The target is adenosylcobinamide kinase from Clostridia.

Target sequence: MIVLVTGGSGCGKSTWAEKLIQTLPEEQRVYIATMQVYDRESELRVERHRKQRADKGFRTVECEKDLAAAPIEDGSTVLLEDLVNMTANEMFDGGDPEQIVPSLRELAARCRNLVMVTNDLFSDGVDYSPSVKEYLHCLAEVNRQAAEMADCVVEVVYSIPVPVKGELPCV

Starting minibinder sequence: MTEKEKEGKRYAEHKVKKRFGVKPEEVDVDVKVSEEGVNVKITGAKIPPDQIELLELTLNEALN

Every structure here is computed, and every effect on binding is predicted from those models rather than measured.

What happens to binding with glycine in place of the binder's Asn64?

Prediction: It likely stays put. Asn64, at the binder's tip, hydrogen-bonds to the target's Ser9 and the backbone of its Gly10. Glycine makes no lasting contact, which suggests those bonds add little. The starting design remains the reference, the best design so far.

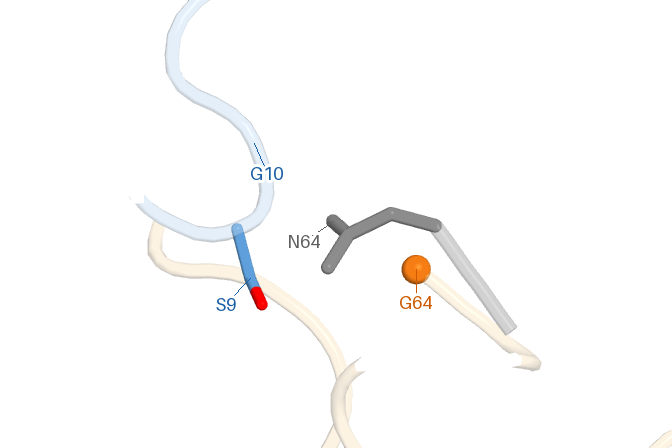
Glycine in place of Asn64 near target Ser9 and Gly10, with the old residue gray, the new one orange and the target's residues blue. Throughout, dashed lines are the polar contacts of just the one model drawn; the description keeps to bonds found in a majority of the models.

Would leucine in place of the binder's Lys15 leave it binding any differently from the reference?

Prediction: Yes, more strongly. On the first helix, Lys15 hydrogen-bonds to target Asn89 and forms a salt bridge with target Asp93. Leucine gives up both and only grazes the target, so its own contacts don't explain the gain. Its strong preference for helices may help. This design becomes the reference.

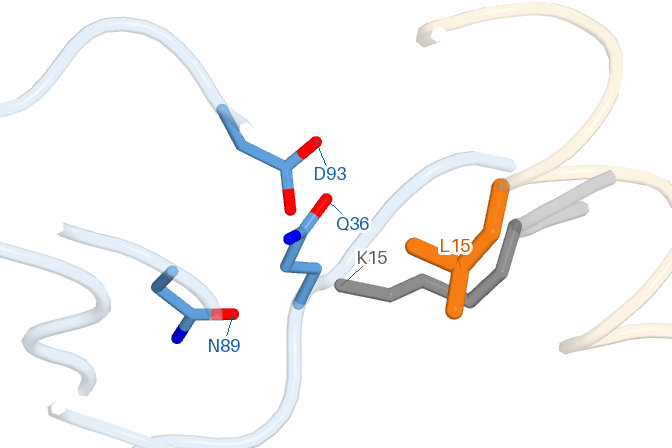
Leucine in place of Lys15, with target Gln36, Asn89 and Asp93.

With phenylalanine in place of the binder's Leu57, is binding tightened or loosened?

Prediction: Tightened, by the look of it. Leu57, on the second helix, rests against only Tyr128 of the target. Phenylalanine also reaches the target's Val132, Tyr135 and Leu136, so the larger ring probably fills this hydrophobic patch better. The gain comes despite binder Glu61 losing its polar links to target Ser9 and Lys13. Phe57 is carried forward.

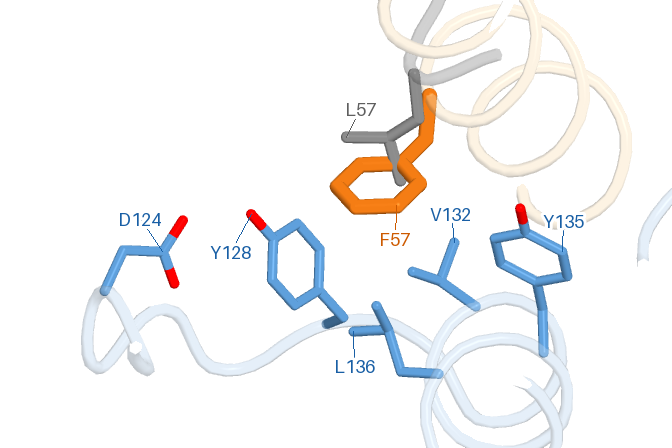
Phenylalanine in place of Leu57, with target Tyr128, Val132, Tyr135 and Leu136.

Will alanine in place of Lys18 and proline in place of Leu54 let the binder engage the target more strongly?

Prediction: No, far less strongly. In the reference, Lys18 hydrogen-bonds to target Gln36, and Leu54 nestles among target Phe92, Ser131, Val132 and Tyr135. The new design cannot be placed reliably on the target. Proline may disrupt the second helix, though the two replacements are not tested apart.

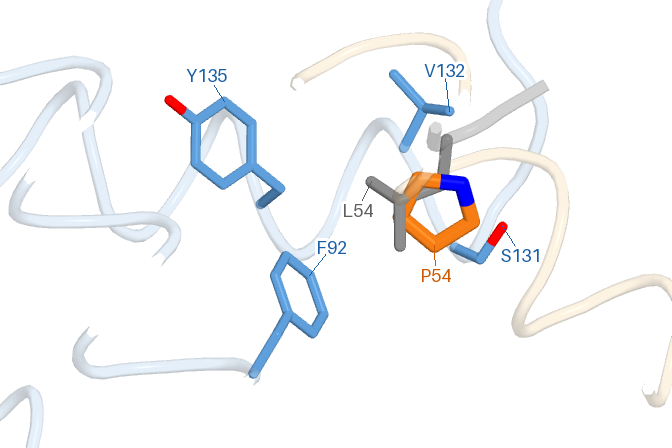
Proline in place of Leu54, with target Phe92, Ser131, Val132 and Tyr135.

With leucine in place of Phe57 and arginine in place of Ala62, how well does this binder bind?

Prediction: Probably far less well than before. Leucine retreats to touching only target Tyr128. Ala62 sits against target Asn85, whereas arginine lies on target Met35 and brings its positive charge near target Arg45. Lost packing and charge repulsion could both contribute.

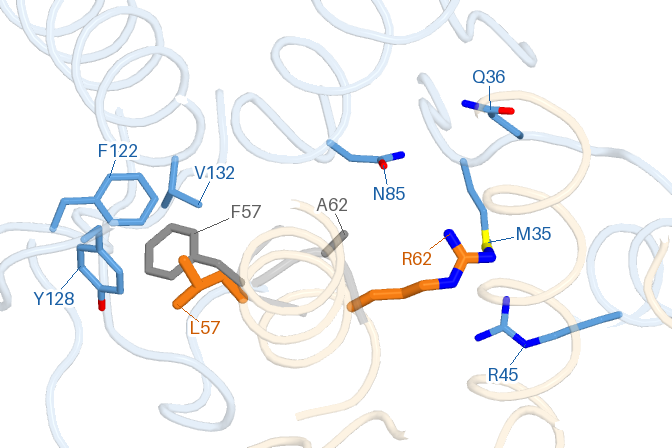
Leucine in place of Phe57 and arginine in place of Ala62, with target Met35, Arg45, Asn85, Tyr128 and Val132.

What happens to binding with leucine in place of the binder's His14?

Prediction: It likely goes down sharply. From the first helix, His14 hydrogen-bonds to target Gln36 and leans on target Tyr38. Leucine does neither, merely brushing target Val37, and the binder's Tyr11 loses its hold on Tyr38 too. This spot seems to suit a ring that can also make a hydrogen bond.

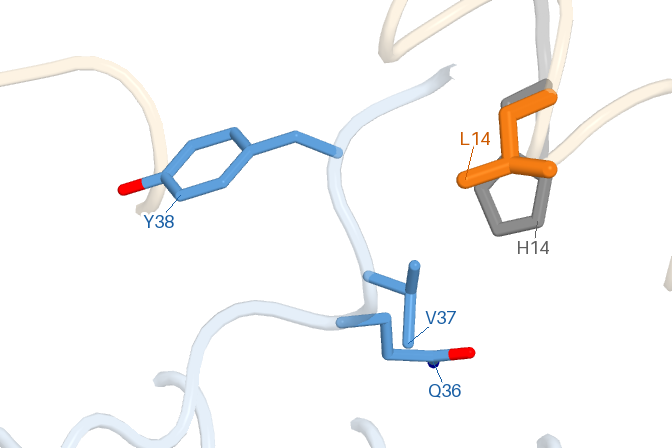
Leucine in place of His14, with target Gln36, Val37 and Tyr38.

Would lysine in place of Glu7 and aspartate in place of Glu36 leave the binder binding any differently from the reference?

Prediction: Yes, more weakly. Glu7, on the first helix, forms a salt bridge with target Arg45. Lysine still touches that arginine but carries the same charge, a plausible cause of the decline. The loop replacement at position 36 loses only a faint contact with target Ser9, though it may share the blame.

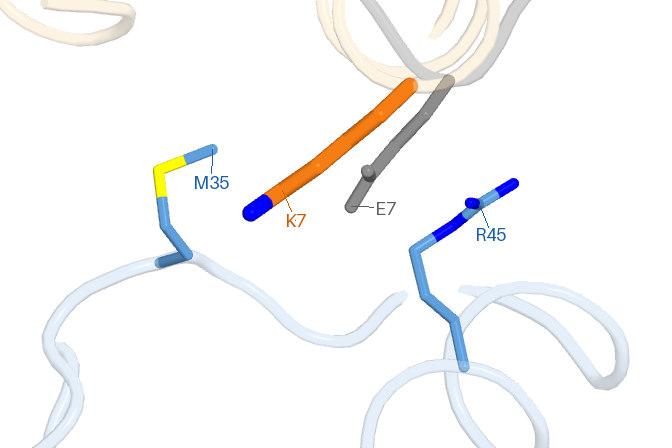
Lysine in place of Glu7, with target Met35 and Arg45.

With tyrosine in place of Arg10 and methionine in place of Arg19, both on the binder's first helix, is binding tightened or loosened?

Prediction: Greatly loosened, by the look of it. In the reference, Arg10 lies against target Glu41, while Arg19 rests on target Phe92 and pairs with target Asp93. No dependable bound arrangement emerges for this design. Removing two positive charges beside acidic residues may be the trouble, but their shares are unknown.

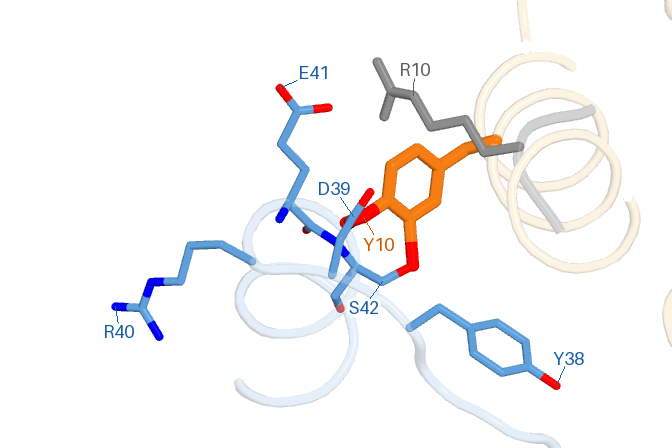
Tyrosine in place of Arg10, with the target stretch from Tyr38 to Ser42.

Will aspartate in place of Glu7 let the binder engage the target more strongly?

Prediction: No, about as strongly. The shorter acid still touches target Arg45 but no longer forms the salt bridge, while binder Arg10 gains a backbone hydrogen bond with target Tyr38. Either the bridge matters little or the new bond offsets it. The reference keeps Glu7.

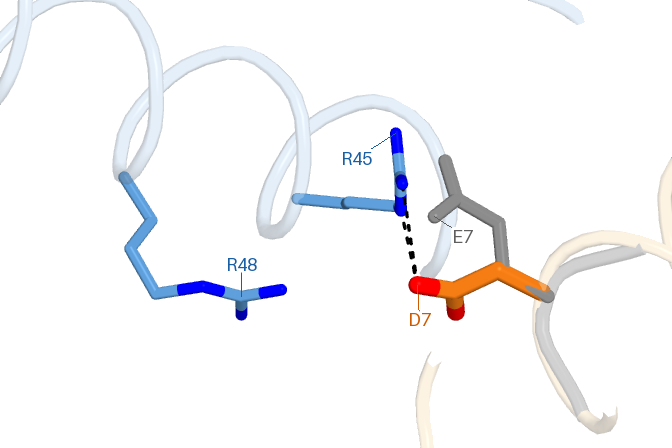
Aspartate in place of Glu7, with target Arg45 and Arg48.

With threonine in place of Tyr11 and tyrosine in place of Phe57, how well does this binder bind?

Prediction: Probably much less well than before. Tyr11, on the first helix, spreads across target Met35, Gln36 and Tyr38, whereas little threonine manages only a hydrogen bond to the Tyr38 backbone. Tyr57 keeps most of phenylalanine's packing and adds a hydrogen bond to target Asn119. The contacts point toward position 11, without proving it responsible.

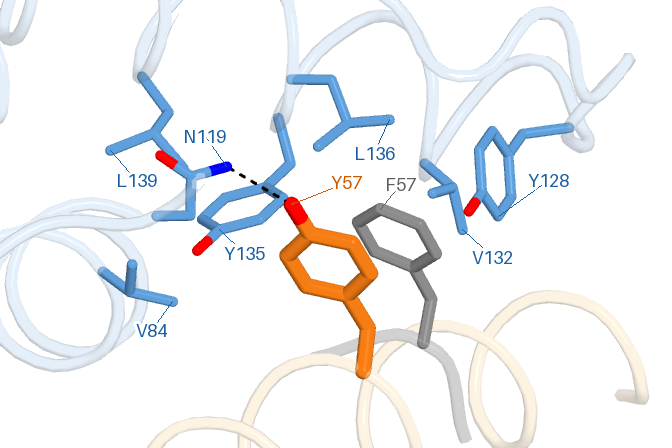
Tyrosine in place of Phe57, with target Val84, Asn119, Tyr128, Tyr135 and Leu136.

What happens to binding when the binder has threonine in place of Tyr11 and histidine in place of Arg19?

Prediction: It likely goes down a long way. The modelled complex is too uncertain to show new contacts. Threonine lacks the ring that covers target Met35 and Tyr38, and histidine, shorter and mostly neutral, is a poor substitute in the salt bridge to target Asp93. Either loss could matter.

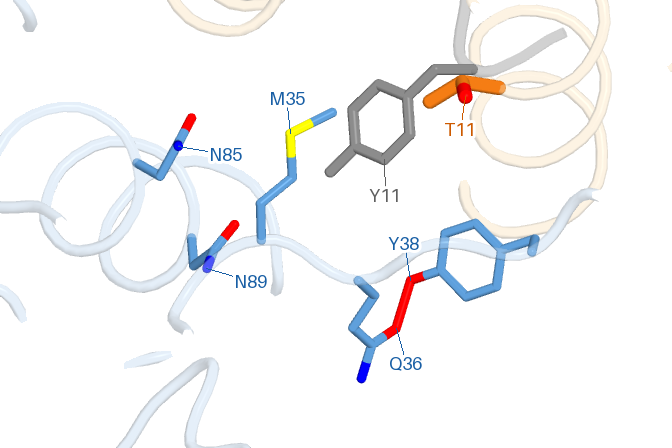
Threonine in place of Tyr11, with target Met35, Gln36 and Tyr38.

Would asparagine in place of His14 and phenylalanine in place of Gln51 leave the binder binding any differently from the reference?

Prediction: Yes, far more weakly. Asn14 still touches target Tyr38 but loses the hydrogen bond to target Gln36. On the second helix, Phe51 trades a hydrogen bond to target Ser131 for packing against that residue and target Phe92 and Val132. The whole binder also shifts, making it hard to blame either replacement alone.

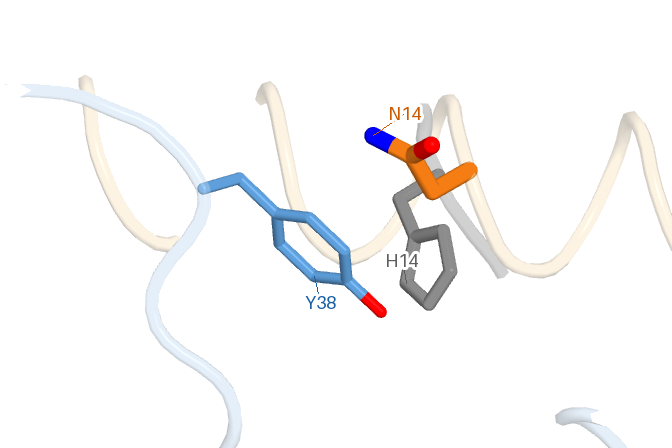
Asparagine in place of His14 beside target Tyr38, with the old binder laid onto the new pose.

With serine in place of the binder's Gly44 and leucine in place of its Glu61, is binding tightened or loosened?

Prediction: Tightened, by the look of it. Loop position 44 makes no lasting target contact before or after. Glu61, late in the second helix, sits against target Val84 with no salt bridge in the reference, and leucine touches both Val84 and target Asn119. Removing an unpaired charge from a greasy surface may explain the gain, though serine could act indirectly. Both replacements join the reference.

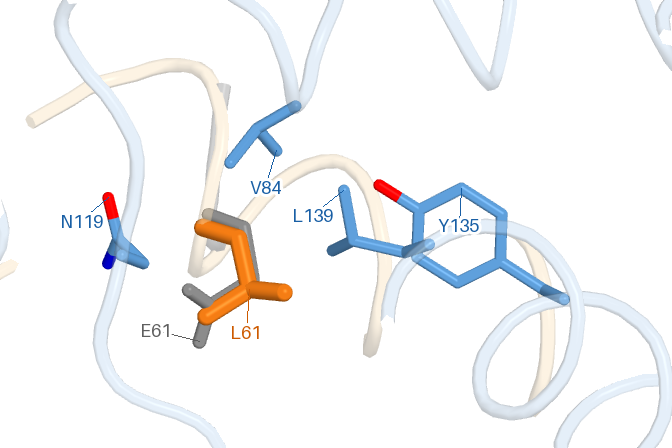
Leucine in place of Glu61, with target Val84, Asn119, Tyr135 and Leu139.

Will phenylalanine in place of Tyr11 let the binder engage the target more strongly?

Prediction: No, less strongly. The ring still covers target Met35 and Tyr38, but it loses both its packing against target Gln36 and the hydrogen bond to that residue's backbone. Since only a hydroxyl is removed, that group appears to help anchor the first helix.

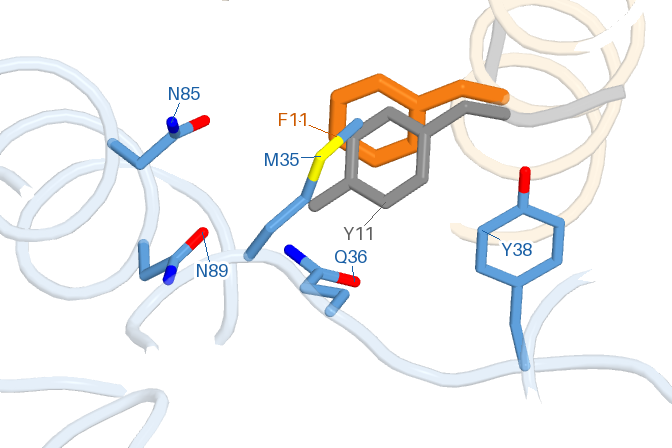
Phenylalanine in place of Tyr11, with target Met35, Gln36 and Tyr38.

With glutamine in place of both Ala62 and Asn64, how well does this binder bind?

Prediction: Probably better than before. Gln62 lies against target Asn85 and adds a hydrogen bond that alanine's side chain cannot make. Gln64 keeps asparagine's contacts with target Ser9. The new bond is a reasonable explanation, but neither replacement is tested alone. Both are carried forward.

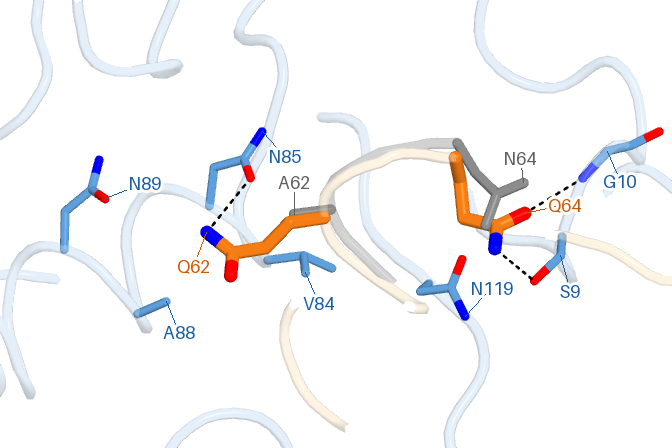
Glutamine in place of Ala62 and Asn64, with target Ser9, Gly10, Val84 and Asn85.

What happens to binding with tyrosine in place of the binder's Arg19?

Prediction: It likely goes down steeply. Tyrosine touches target Phe92 and Asp93 and even adds a hydrogen bond to target Gln36, but the salt bridge to Asp93 disappears. The positive charge seems to be worth more here than the ring's added contacts.

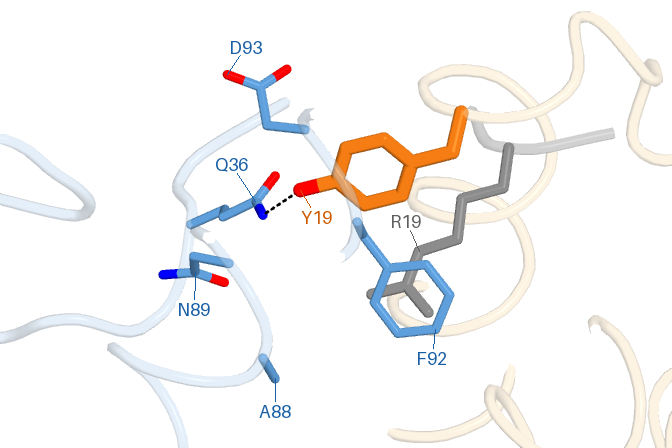
Tyrosine in place of Arg19, with target Gln36, Phe92 and Asp93.

Would asparagine in place of His14, on its own, leave the binder binding any differently from the reference?

Prediction: Yes, far more weakly. Asparagine stays against target Tyr38 but hydrogen-bonds to the target's Asp39 instead of its Gln36. Binder Tyr11 also loses its hydrogen bonds with Gln36 and Tyr38. Polarity alone appears insufficient, and histidine's shape may help keep the neighboring tyrosine seated.

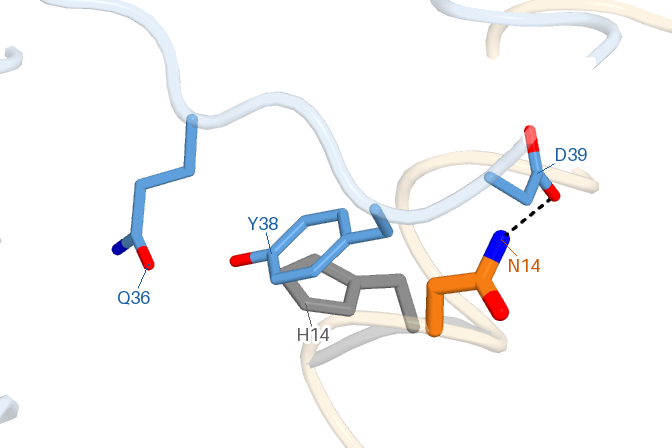
Asparagine in place of His14, with target Gln36, Tyr38 and Asp39.

With asparagine in place of the binder's His14 and leucine in place of its Phe57, is binding tightened or loosened?

Prediction: Much loosened, by the look of it. Asn14 again turns from target Gln36 to Asp39, and binder Tyr11 again loses hydrogen bonds. Leu57 reaches target Tyr128, Val132 and Leu136 but misses Tyr135. Asparagine alone already brings a large predicted loss, so leucine's share is unclear.

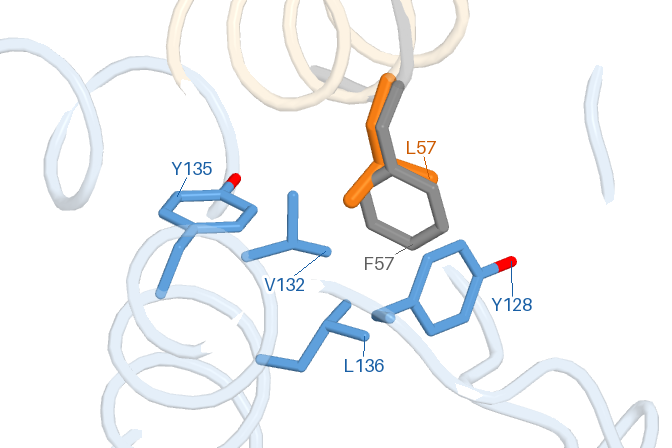
Leucine in place of Phe57, with target Tyr128, Val132, Tyr135 and Leu136.

The best design overall carries Leu15, Ser44, Phe57, Leu61, Gln62 and Gln64. It is predicted to bind far better than the starting design, and its interface is modelled with confidence.

Final sequence: MTEKEKEGKRYAEHLVKKRFGVKPEEVDVDVKVSEEGVNVKITSAKIPPDQIELLEFTLNLQLQ

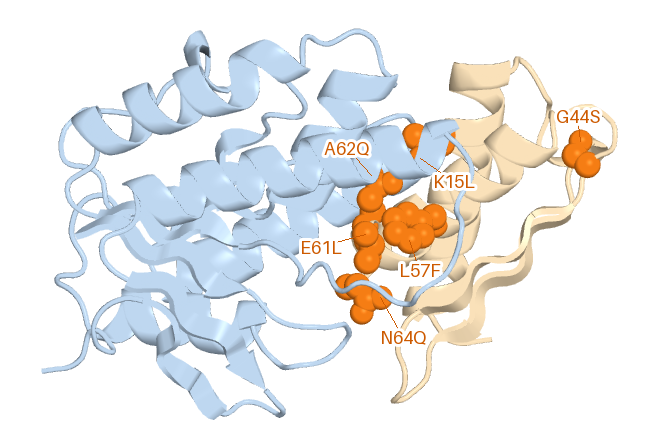
The final complex, with the target pale blue, the binder pale orange and the side chains that differ from the start as orange spheres.

On the binder's first helix, the predictions favor specific polar chemistry. Tyr11, hydroxyl included, and His14 combine ring packing with hydrogen bonds around target Gln36 and Tyr38, while Arg19 supplies a positive charge for target Asp93. Position 15 does better with leucine than lysine, and position 7 accepts either acid beside target Arg45.

On the second helix, they favor hydrophobic bulk, most clearly phenylalanine at 57 against target Tyr128, Val132, Tyr135 and Leu136. Paired replacements give less certain support for keeping Leu54, placing leucine at 61 and offering target Asn85 a glutamine from position 62.

The predictions argue against replacing His14 with leucine or asparagine, trimming Tyr11 or neutralizing Arg19. More tentatively, they also discourage proline within the second helix and positive charges near target Arg45.